Researcher: The target is an HPt domain-containing protein from Symbiobacterium. Its site spans several helices and adjoining loops, mixing aromatic and charged side chains.

The target sequence: MRVVTSAPRQEMLWDERNLSRDQGKGAVLGYMFDSAEFAALREEYLQGARERAGRLREAVAALREGGPVDLRQLRQEVHKLRGSGGFYGFRALSAAAAAAEDALLMVLDGEQERDDHALADLVARVVAEIEAATL

The starting design, a 76-residue minibinder: SLLRRIAAAFDKGGGDEETVEDLKVAIDEFFAAPELAEYHKRRFAEIKRKHPVPVALEVIRLLEEDLARLEAEAAQ

Here is the predicted structure of the unmutated complex.
């Protein structure tokens, strides 16, 4: 009489059954993304976004009033919000940052004439989305 | 930590919505059951093939490094 055990096979079957079952329900991102560690990183992101909002508000005012604005630095600021926004689940913030960044790149690359009021409105939307996420 | 290094990869930007969502699924699956090495290797290869963009390649590289470390530890 022999005993046959297949621990790797059992682990594969468990994994395939359990992970596949959860994929169709829309709650797939629950283990790590509901963790305390992730929540702490998300809060660090929001704190950084609040600090950037101050600089972004200054840029908006300068664009509307004809003051000096470093468009390359402004693009870098919104780029950082764009990338991580999707990771942390701030889709509206990420989308607003993407629209602002794309417009800034078009101007910086010489593909579109600079329109400071249009740029200001796009960056102001980024600030509004930061404020909405931090409530 | 591994999660903080992954977060830094997203901070550099890139990846459309589909790429980000597929990466988040792979990250969550890895953290939930890191011992399932062959499953993750298949999923990592699928993601690199579907999303050959810097953020995906970097996130997957980080997961592959940690998986290799875990496999080496299990062999001791």
């Amino acid at each position: 009489m022999r005993v046959v055990t297949s621990a790797p096979r059992q682990e594969m079957l468990w994994d395939e059954r359990n992970l596949s079952r959860d994929q169709g329900k829309g709650a797939v991102l629950g283990y790590m993304f509901d963790s305390a560690e992730f929540a702490a990183l998300r809060e660090e992101y929001l704190q950084g976004a609040r600090e950037r909002a101050g600089r972004l508000r200054e840029a908006v005012a300068a664009l509307r009033e004809g003051g000096p604005v470093d468009l390359r630095q402004l693009r870098q600021e919104v780029h950082k919000l764009r990338g991580s926004g999707g990771f942390y689940g701030f889709r509206a913030l990420s989308a607003a940052a993407a629209a602002a960044e794309d417009a800034l790149l078009m101007v910086l690359d010489g593909e579109q004439e600079r329109d400071d009021h249009a740029l200001a409105d796009l960056v102001a939307r980024v600030v509004a989305e930061i404020e909405a996420a931090t409530l | 930590s591994l999660l903080r290094r992954i977060a830094a990869a997203f901070d550099k930007g890139g990846g459309d919505e589909e790429t980000v969502e597929d990466l988040k699924v792979a990250i969550d699956e890895f953290f939930a059951a890191p011992e399932l090495a062959e499953y993750h290797k298949r999923r990592f290869a699928e993601i690199k093939r579907k999303h050959p963009v810097p953020v995906a390649l970097e996130v997957i590289r980080l997961l592959e490094e940690d998986l290799a470390r875990l496999e080496a530890e299990a062999a001791q």

Modeller: All structures and binding outcomes here are computed predictions, with no assay behind them.

Researcher: Binder Ile27, in helix 2, rests against target Phe33. Does I27K strengthen the binder's hold?

Modeller: No, predicted binding gets far weaker, and no reliable pose emerges. A charge probably suits this aromatic patch poorly.

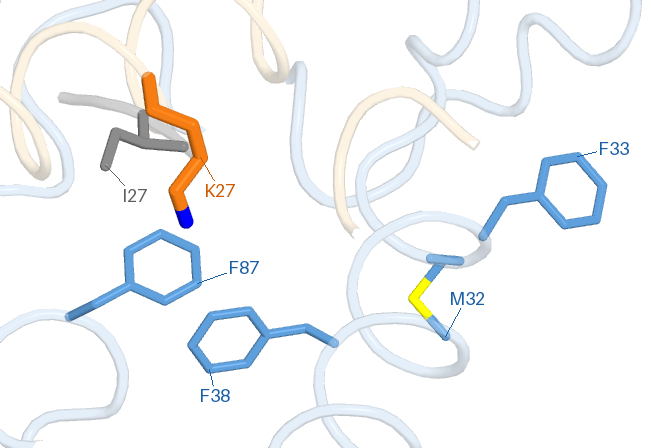
I27K near target Met32, Phe33, Phe38 and Phe87, with the old side chain gray, the new one orange and target residues blue. In every panel, a dashed line is a polar contact in that particular model; the discussion ignores those that don't recur across predictions.

Researcher: Binder Ala7, in helix 1, grazes target Leu41, Ser84, Phe87 and Tyr88. Is A7M favourable or unfavourable?

Modeller: Strongly unfavourable in the prediction. Methionine lies against target Leu41, Phe87 and Tyr88, but the binder shifts, suggesting too little room for it.

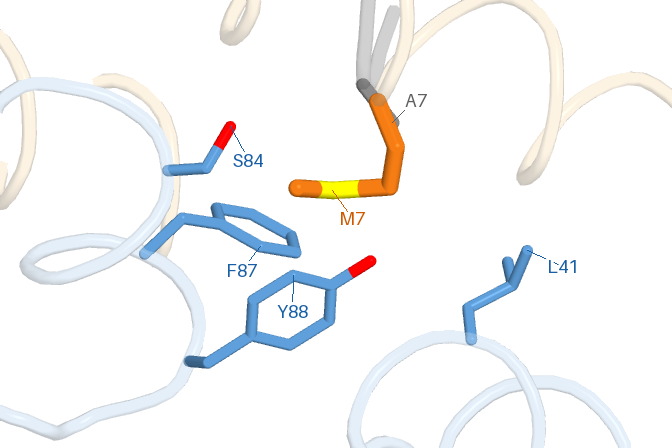
A7M among target Leu41, Ser84, Phe87 and Tyr88.

Researcher: Binder Asp11 in helix 1 hydrogen-bonds to target Ser84, and binder Phe31 in helix 2 contacts target Tyr31 and Met32. Does D11Y with F31I raise, lower or preserve binding?

Modeller: It lowers predicted binding. The tyrosine reaches target Arg52 and Lys80, but the isoleucine loses target Tyr31. The pose moves, and binder Lys12 loses its backbone hydrogen bond to target His79. Either mutation could be responsible.

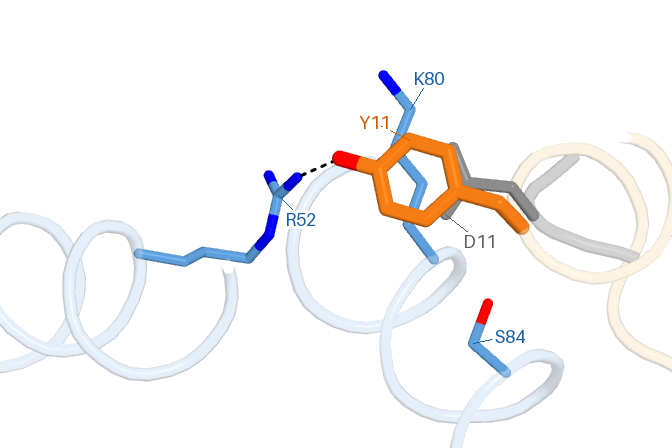
D11Y with target Arg52, Lys80 and Ser84.

Researcher: Binder Val20, in helix 2, sits against target Gly86. Does V20S tighten the hold?

Modeller: No, computed binding is far weaker, with no dependable pose. Glycine leaves the target's backbone exposed, and valine probably covers it better than small, polar serine.

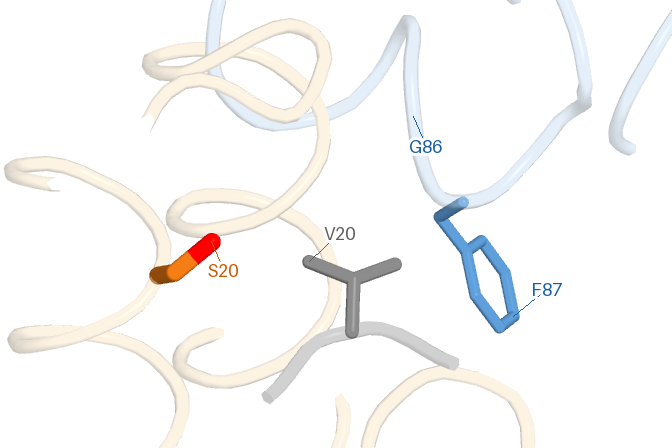
V20S laid onto the earlier design's pose, beside target Gly86 and Phe87.

Researcher: Binder Ile6 in helix 1 contacts target Phe87, while binder Val25 in helix 2 has no lasting partner. Is I6Y with V25M favourable?

Modeller: Unfavourable, as modelled. Tyrosine stays on target Phe87 and methionine brushes target Leu29. The binder shifts, bringing its Ala7 against target Tyr88 but losing hydrogen bonds to target His79, Ser84 and Gly86, which may explain the decline.

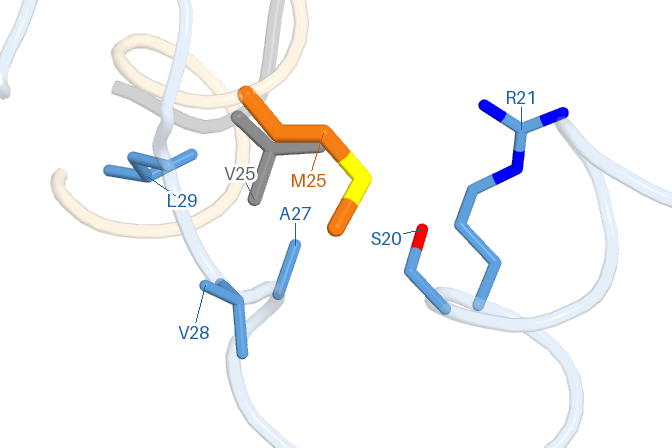
V25M near target Ser20, Arg21, Ala27, Val28 and Leu29.

Researcher: Binder Asp28, in helix 2, contacts target Leu29, Tyr31 and Phe33 and hydrogen-bonds to the backbone of target Tyr31 and Met32. What does D28E do to binding?

Modeller: It preserves predicted binding. Glutamate touches more of the loop and adds a hydrogen bond to the backbone of target Gly30, yet either carboxylate seems to serve. The starting design remains the best design so far.

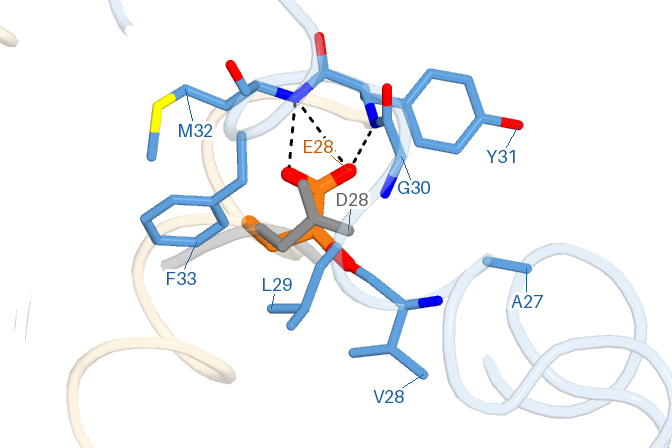
D28E beside target residues Ala27 through Phe33.

Researcher: Binder Asp11 bonds to target Ser84, and binder Glu17 in helix 2 forms a salt bridge with target Arg91. Does D11N with E17D strengthen binding?

Modeller: Yes, predicted binding strengthens, and both mutations carry forward. The asparagine leans on target Tyr88 and hydrogen-bonds to it, while the aspartate gives up the bridge and skims target Ser94. Binder Tyr39 also meets target Trp14. A neutral amide may suit the aromatic surroundings, though neither mutation is tested alone.

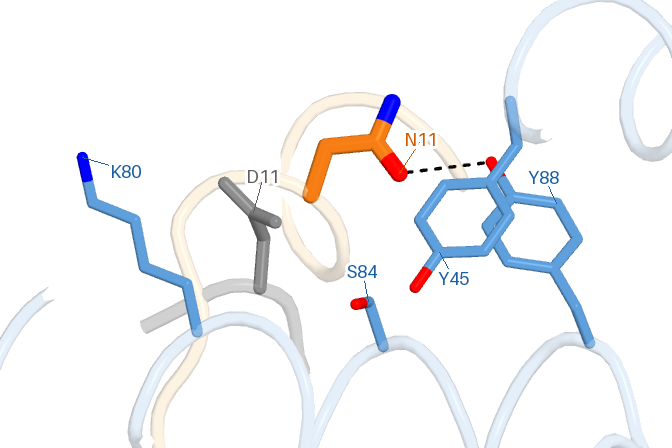
D11N with target Tyr45, Lys80, Ser84 and Tyr88.

Researcher: Binder Glu29, in helix 2, lies against target Trp14. Is E29M favourable or unfavourable?

Modeller: Neither; it looks neutral in the prediction and is not kept. Methionine meets the same ring, suggesting either side chain can cover it. A new backbone hydrogen bond between binder Gly14 and target His79 brings no evident benefit.

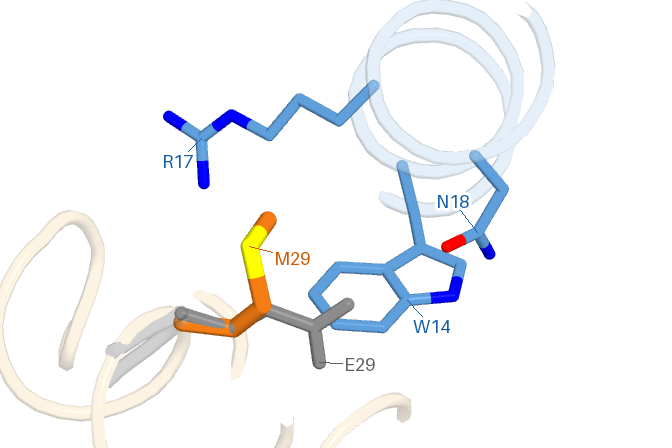
E29M near target Trp14, Arg17 and Asn18.

Researcher: Binder Lys12, in helix 1, now grazes target Lys80. Does K12E raise, lower or preserve binding?

Modeller: It raises computed binding, making this candidate the best design so far. Glutamate forms a salt bridge with target Lys80, plausibly turning repulsion into attraction. Elsewhere, binder Gly15 gains a backbone hydrogen bond to target His79, binder Asp17 pairs with target Arg82, and binder Val20 reaches target Gly83.

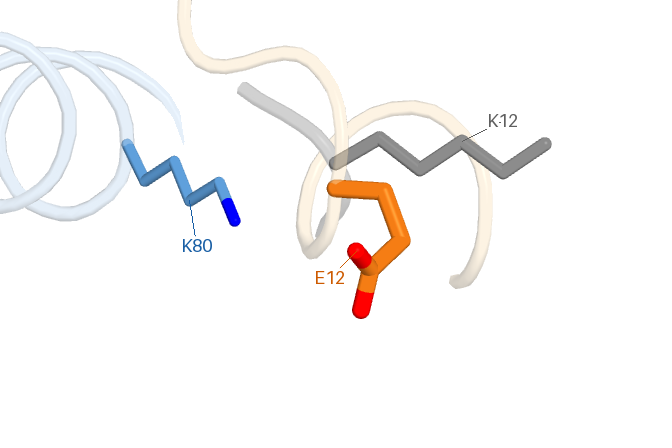
K12E beside target Lys80.

Researcher: Binder Arg4 in helix 1 contacts target Leu41 and bridges to target Glu44. Binder Gly14, in a loop, brushes target His79, Lys80 and Gly83. Does R4I with G14I strengthen the hold?

Modeller: No, binding is expected to be far weaker, and the placement is uncertain. Isoleucine cannot keep the salt bridge and may strain the loop, but those effects cannot be separated.

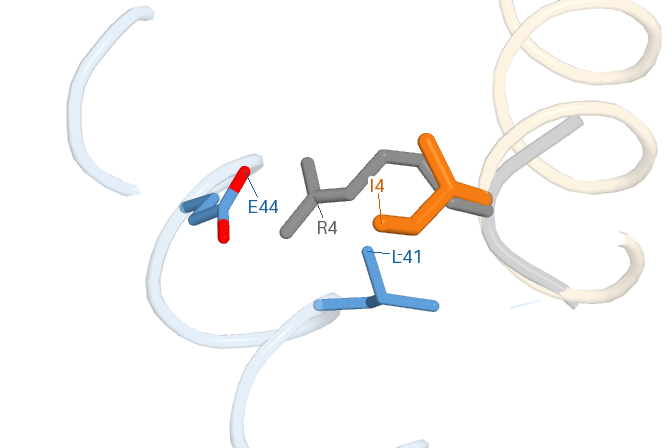
R4I laid onto the earlier design's pose, with target Leu41 and Glu44.

Researcher: Binder Gly13, ending helix 1, lightly touches target His79. Is G13Y favourable?

Modeller: Favourable in the prediction, so it is kept. Tyrosine only skims target His79 and Lys80, while binder Val25 settles against target Leu29. The contacts do not clearly explain the gain.

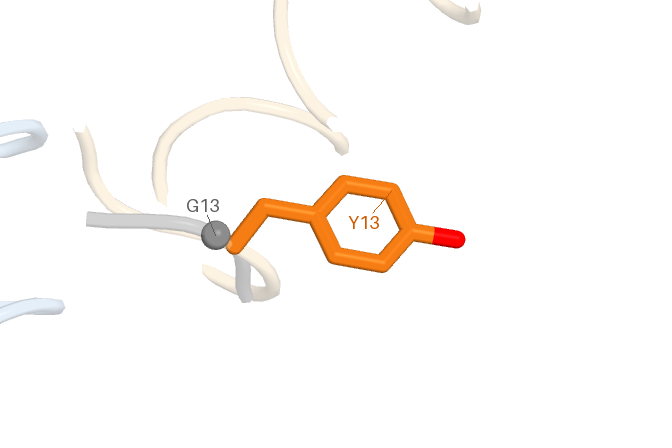
G13Y, with no target residue close enough to be drawn.

Researcher: Binder Ala7 now rests on target Phe87, and binder Asp28 bonds to the backbone of target Gly30, Tyr31 and Met32. How does A7I with D28G affect binding?

Modeller: It lowers predicted binding sharply, leaving no trustworthy pose. Isoleucine may crowd the interface, as methionine seems to, and glycine removes the carboxylate that holds the target loop. Either might suffice.

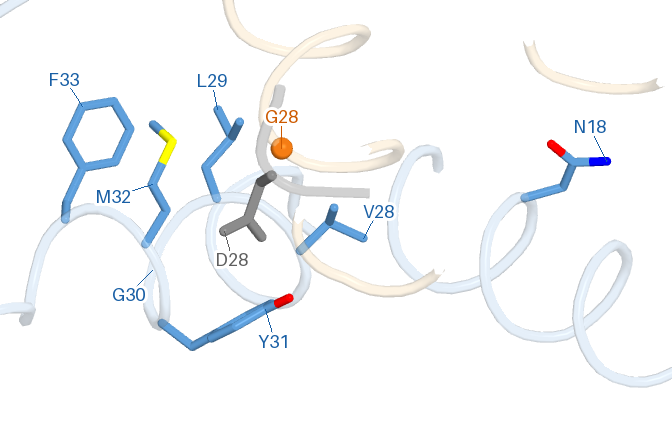
D28G near target Asn18 and residues Val28 through Phe33.

Researcher: Binder Arg42, in helix 3, has no persistent target contact. Does R42V strengthen binding?

Modeller: No, modelled binding gets far weaker, and the binder cannot be placed reliably. Interface contacts do not explain this; valine, a poor helix former, may disturb the binder's fold.

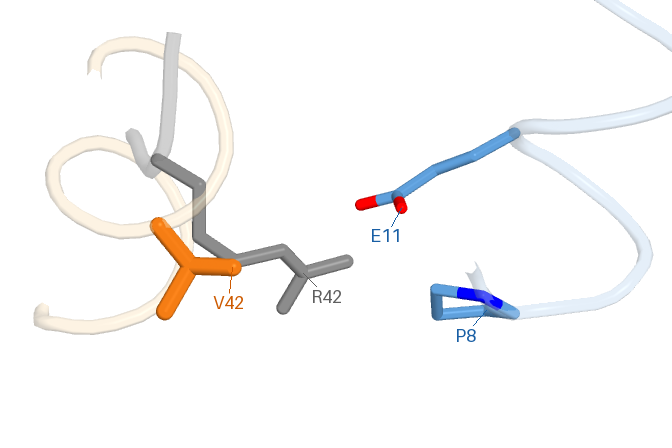
R42V laid onto the earlier design's pose, near target Pro8 and Glu11.

Researcher: Binder Asn11 bonds to target Tyr88, and binder Glu21 in helix 2 grazes target Lys25. Is N11D with E21D favourable or unfavourable?

Modeller: Strongly unfavourable, by prediction. Binder Asp11 returns to target Ser84 and binder Asp21 bridges to target Arg91, while binder Gly15 loses its bond to target His79. This again fits a preference for asparagine against target Tyr88, without isolating it.

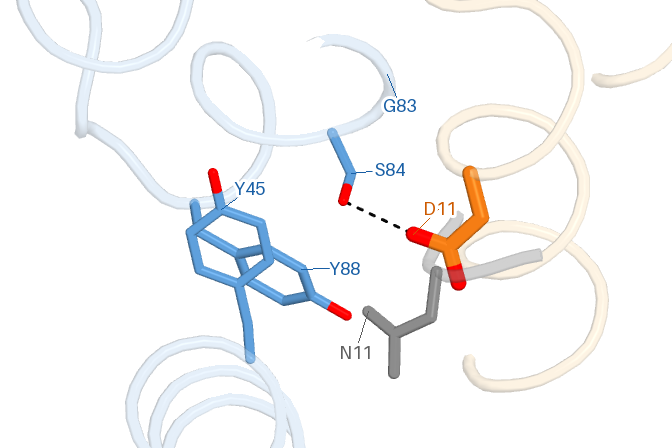
N11D with target Tyr45, Gly83, Ser84 and Tyr88.

Researcher: In the best design so far, binder Glu12 only brushes target Lys80, and the backbone of binder loop residue Gly15 bonds to target His79. Does E12D with G15R raise, lower or preserve binding?

Modeller: It greatly lowers predicted binding. Aspartate finds no stable partner, and arginine merely grazes target His79 and Gly83. The pose shifts, parting binder Asn11 from target Tyr88 and breaking the bridge to target Arg82. The loop may need glycine's flexibility, or the shorter acid may lack reach.

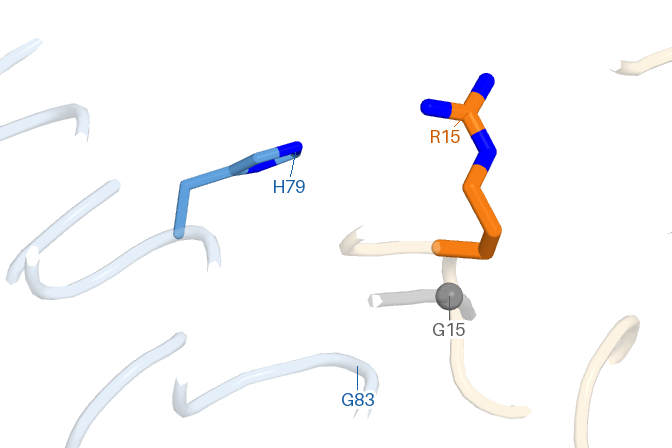
G15R beside target His79 and Gly83.

Researcher: Binder Glu38, in helix 3, makes no consistent target contact. Does E38R strengthen the hold?

Modeller: No, predicted binding stays roughly where it was, and the mutation is not kept. Arginine forms a salt bridge with target Glu11, perhaps too exposed to water to add much.

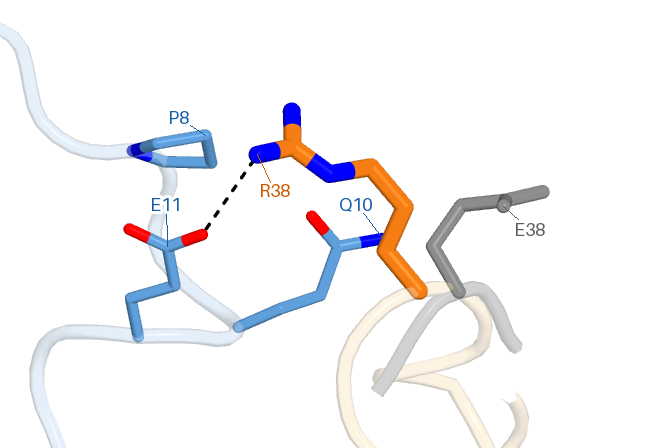
E38R near target Pro8, Gln10 and Glu11.

Researcher: Which candidate is best overall?

Modeller: The one carrying D11N, K12E, G13Y and E17D. It is predicted to bind far better than the start, with a confidently modelled interface.

Its sequence: SLLRRIAAAFNEYGGDDETVEDLKVAIDEFFAAPELAEYHKRRFAEIKRKHPVPVALEVIRLLEEDLARLEAEAAQ

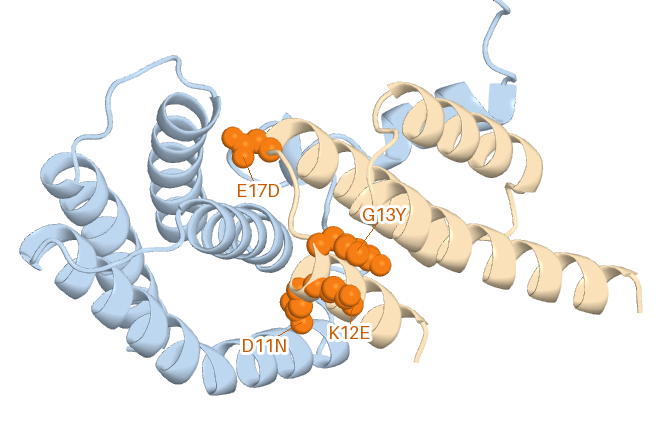
The whole final complex, with the target pale blue, the binder pale orange and side chains that differ from the start as orange spheres.

Researcher: What does this target want from a binder?

Modeller: The predictions favour nonpolar cover from helices 1 and 2: binder Leu3 on target Phe38 and Leu41, binder Ile6, Phe10 and a small Ala7 on target Phe87, binder Val20 over target Gly86, and binder Ile27 and Phe31 along target Tyr31 to Phe33.

Around that core, they favour an acid at binder position 28 for the target loop's backbone, binder Glu12 near target Lys80, and tyrosine at binder position 13. Binder Asn11 and Asp17 are favoured as a pair, facing target Tyr88 and Arg82. Binder Arg4 bridges to target Glu44 and binder Lys24 bonds to the backbone of target Gly86 and Phe87, though neither contribution is isolated.

In the binder, the predictions argue against bulk at position 7, a small polar residue at 20, positive charge at 27 and valine at 42. Less certainly, they favour keeping the loop glycines at 14 and 15. Extra contacts alone do not ensure better predicted binding, especially when the binder shifts to make them.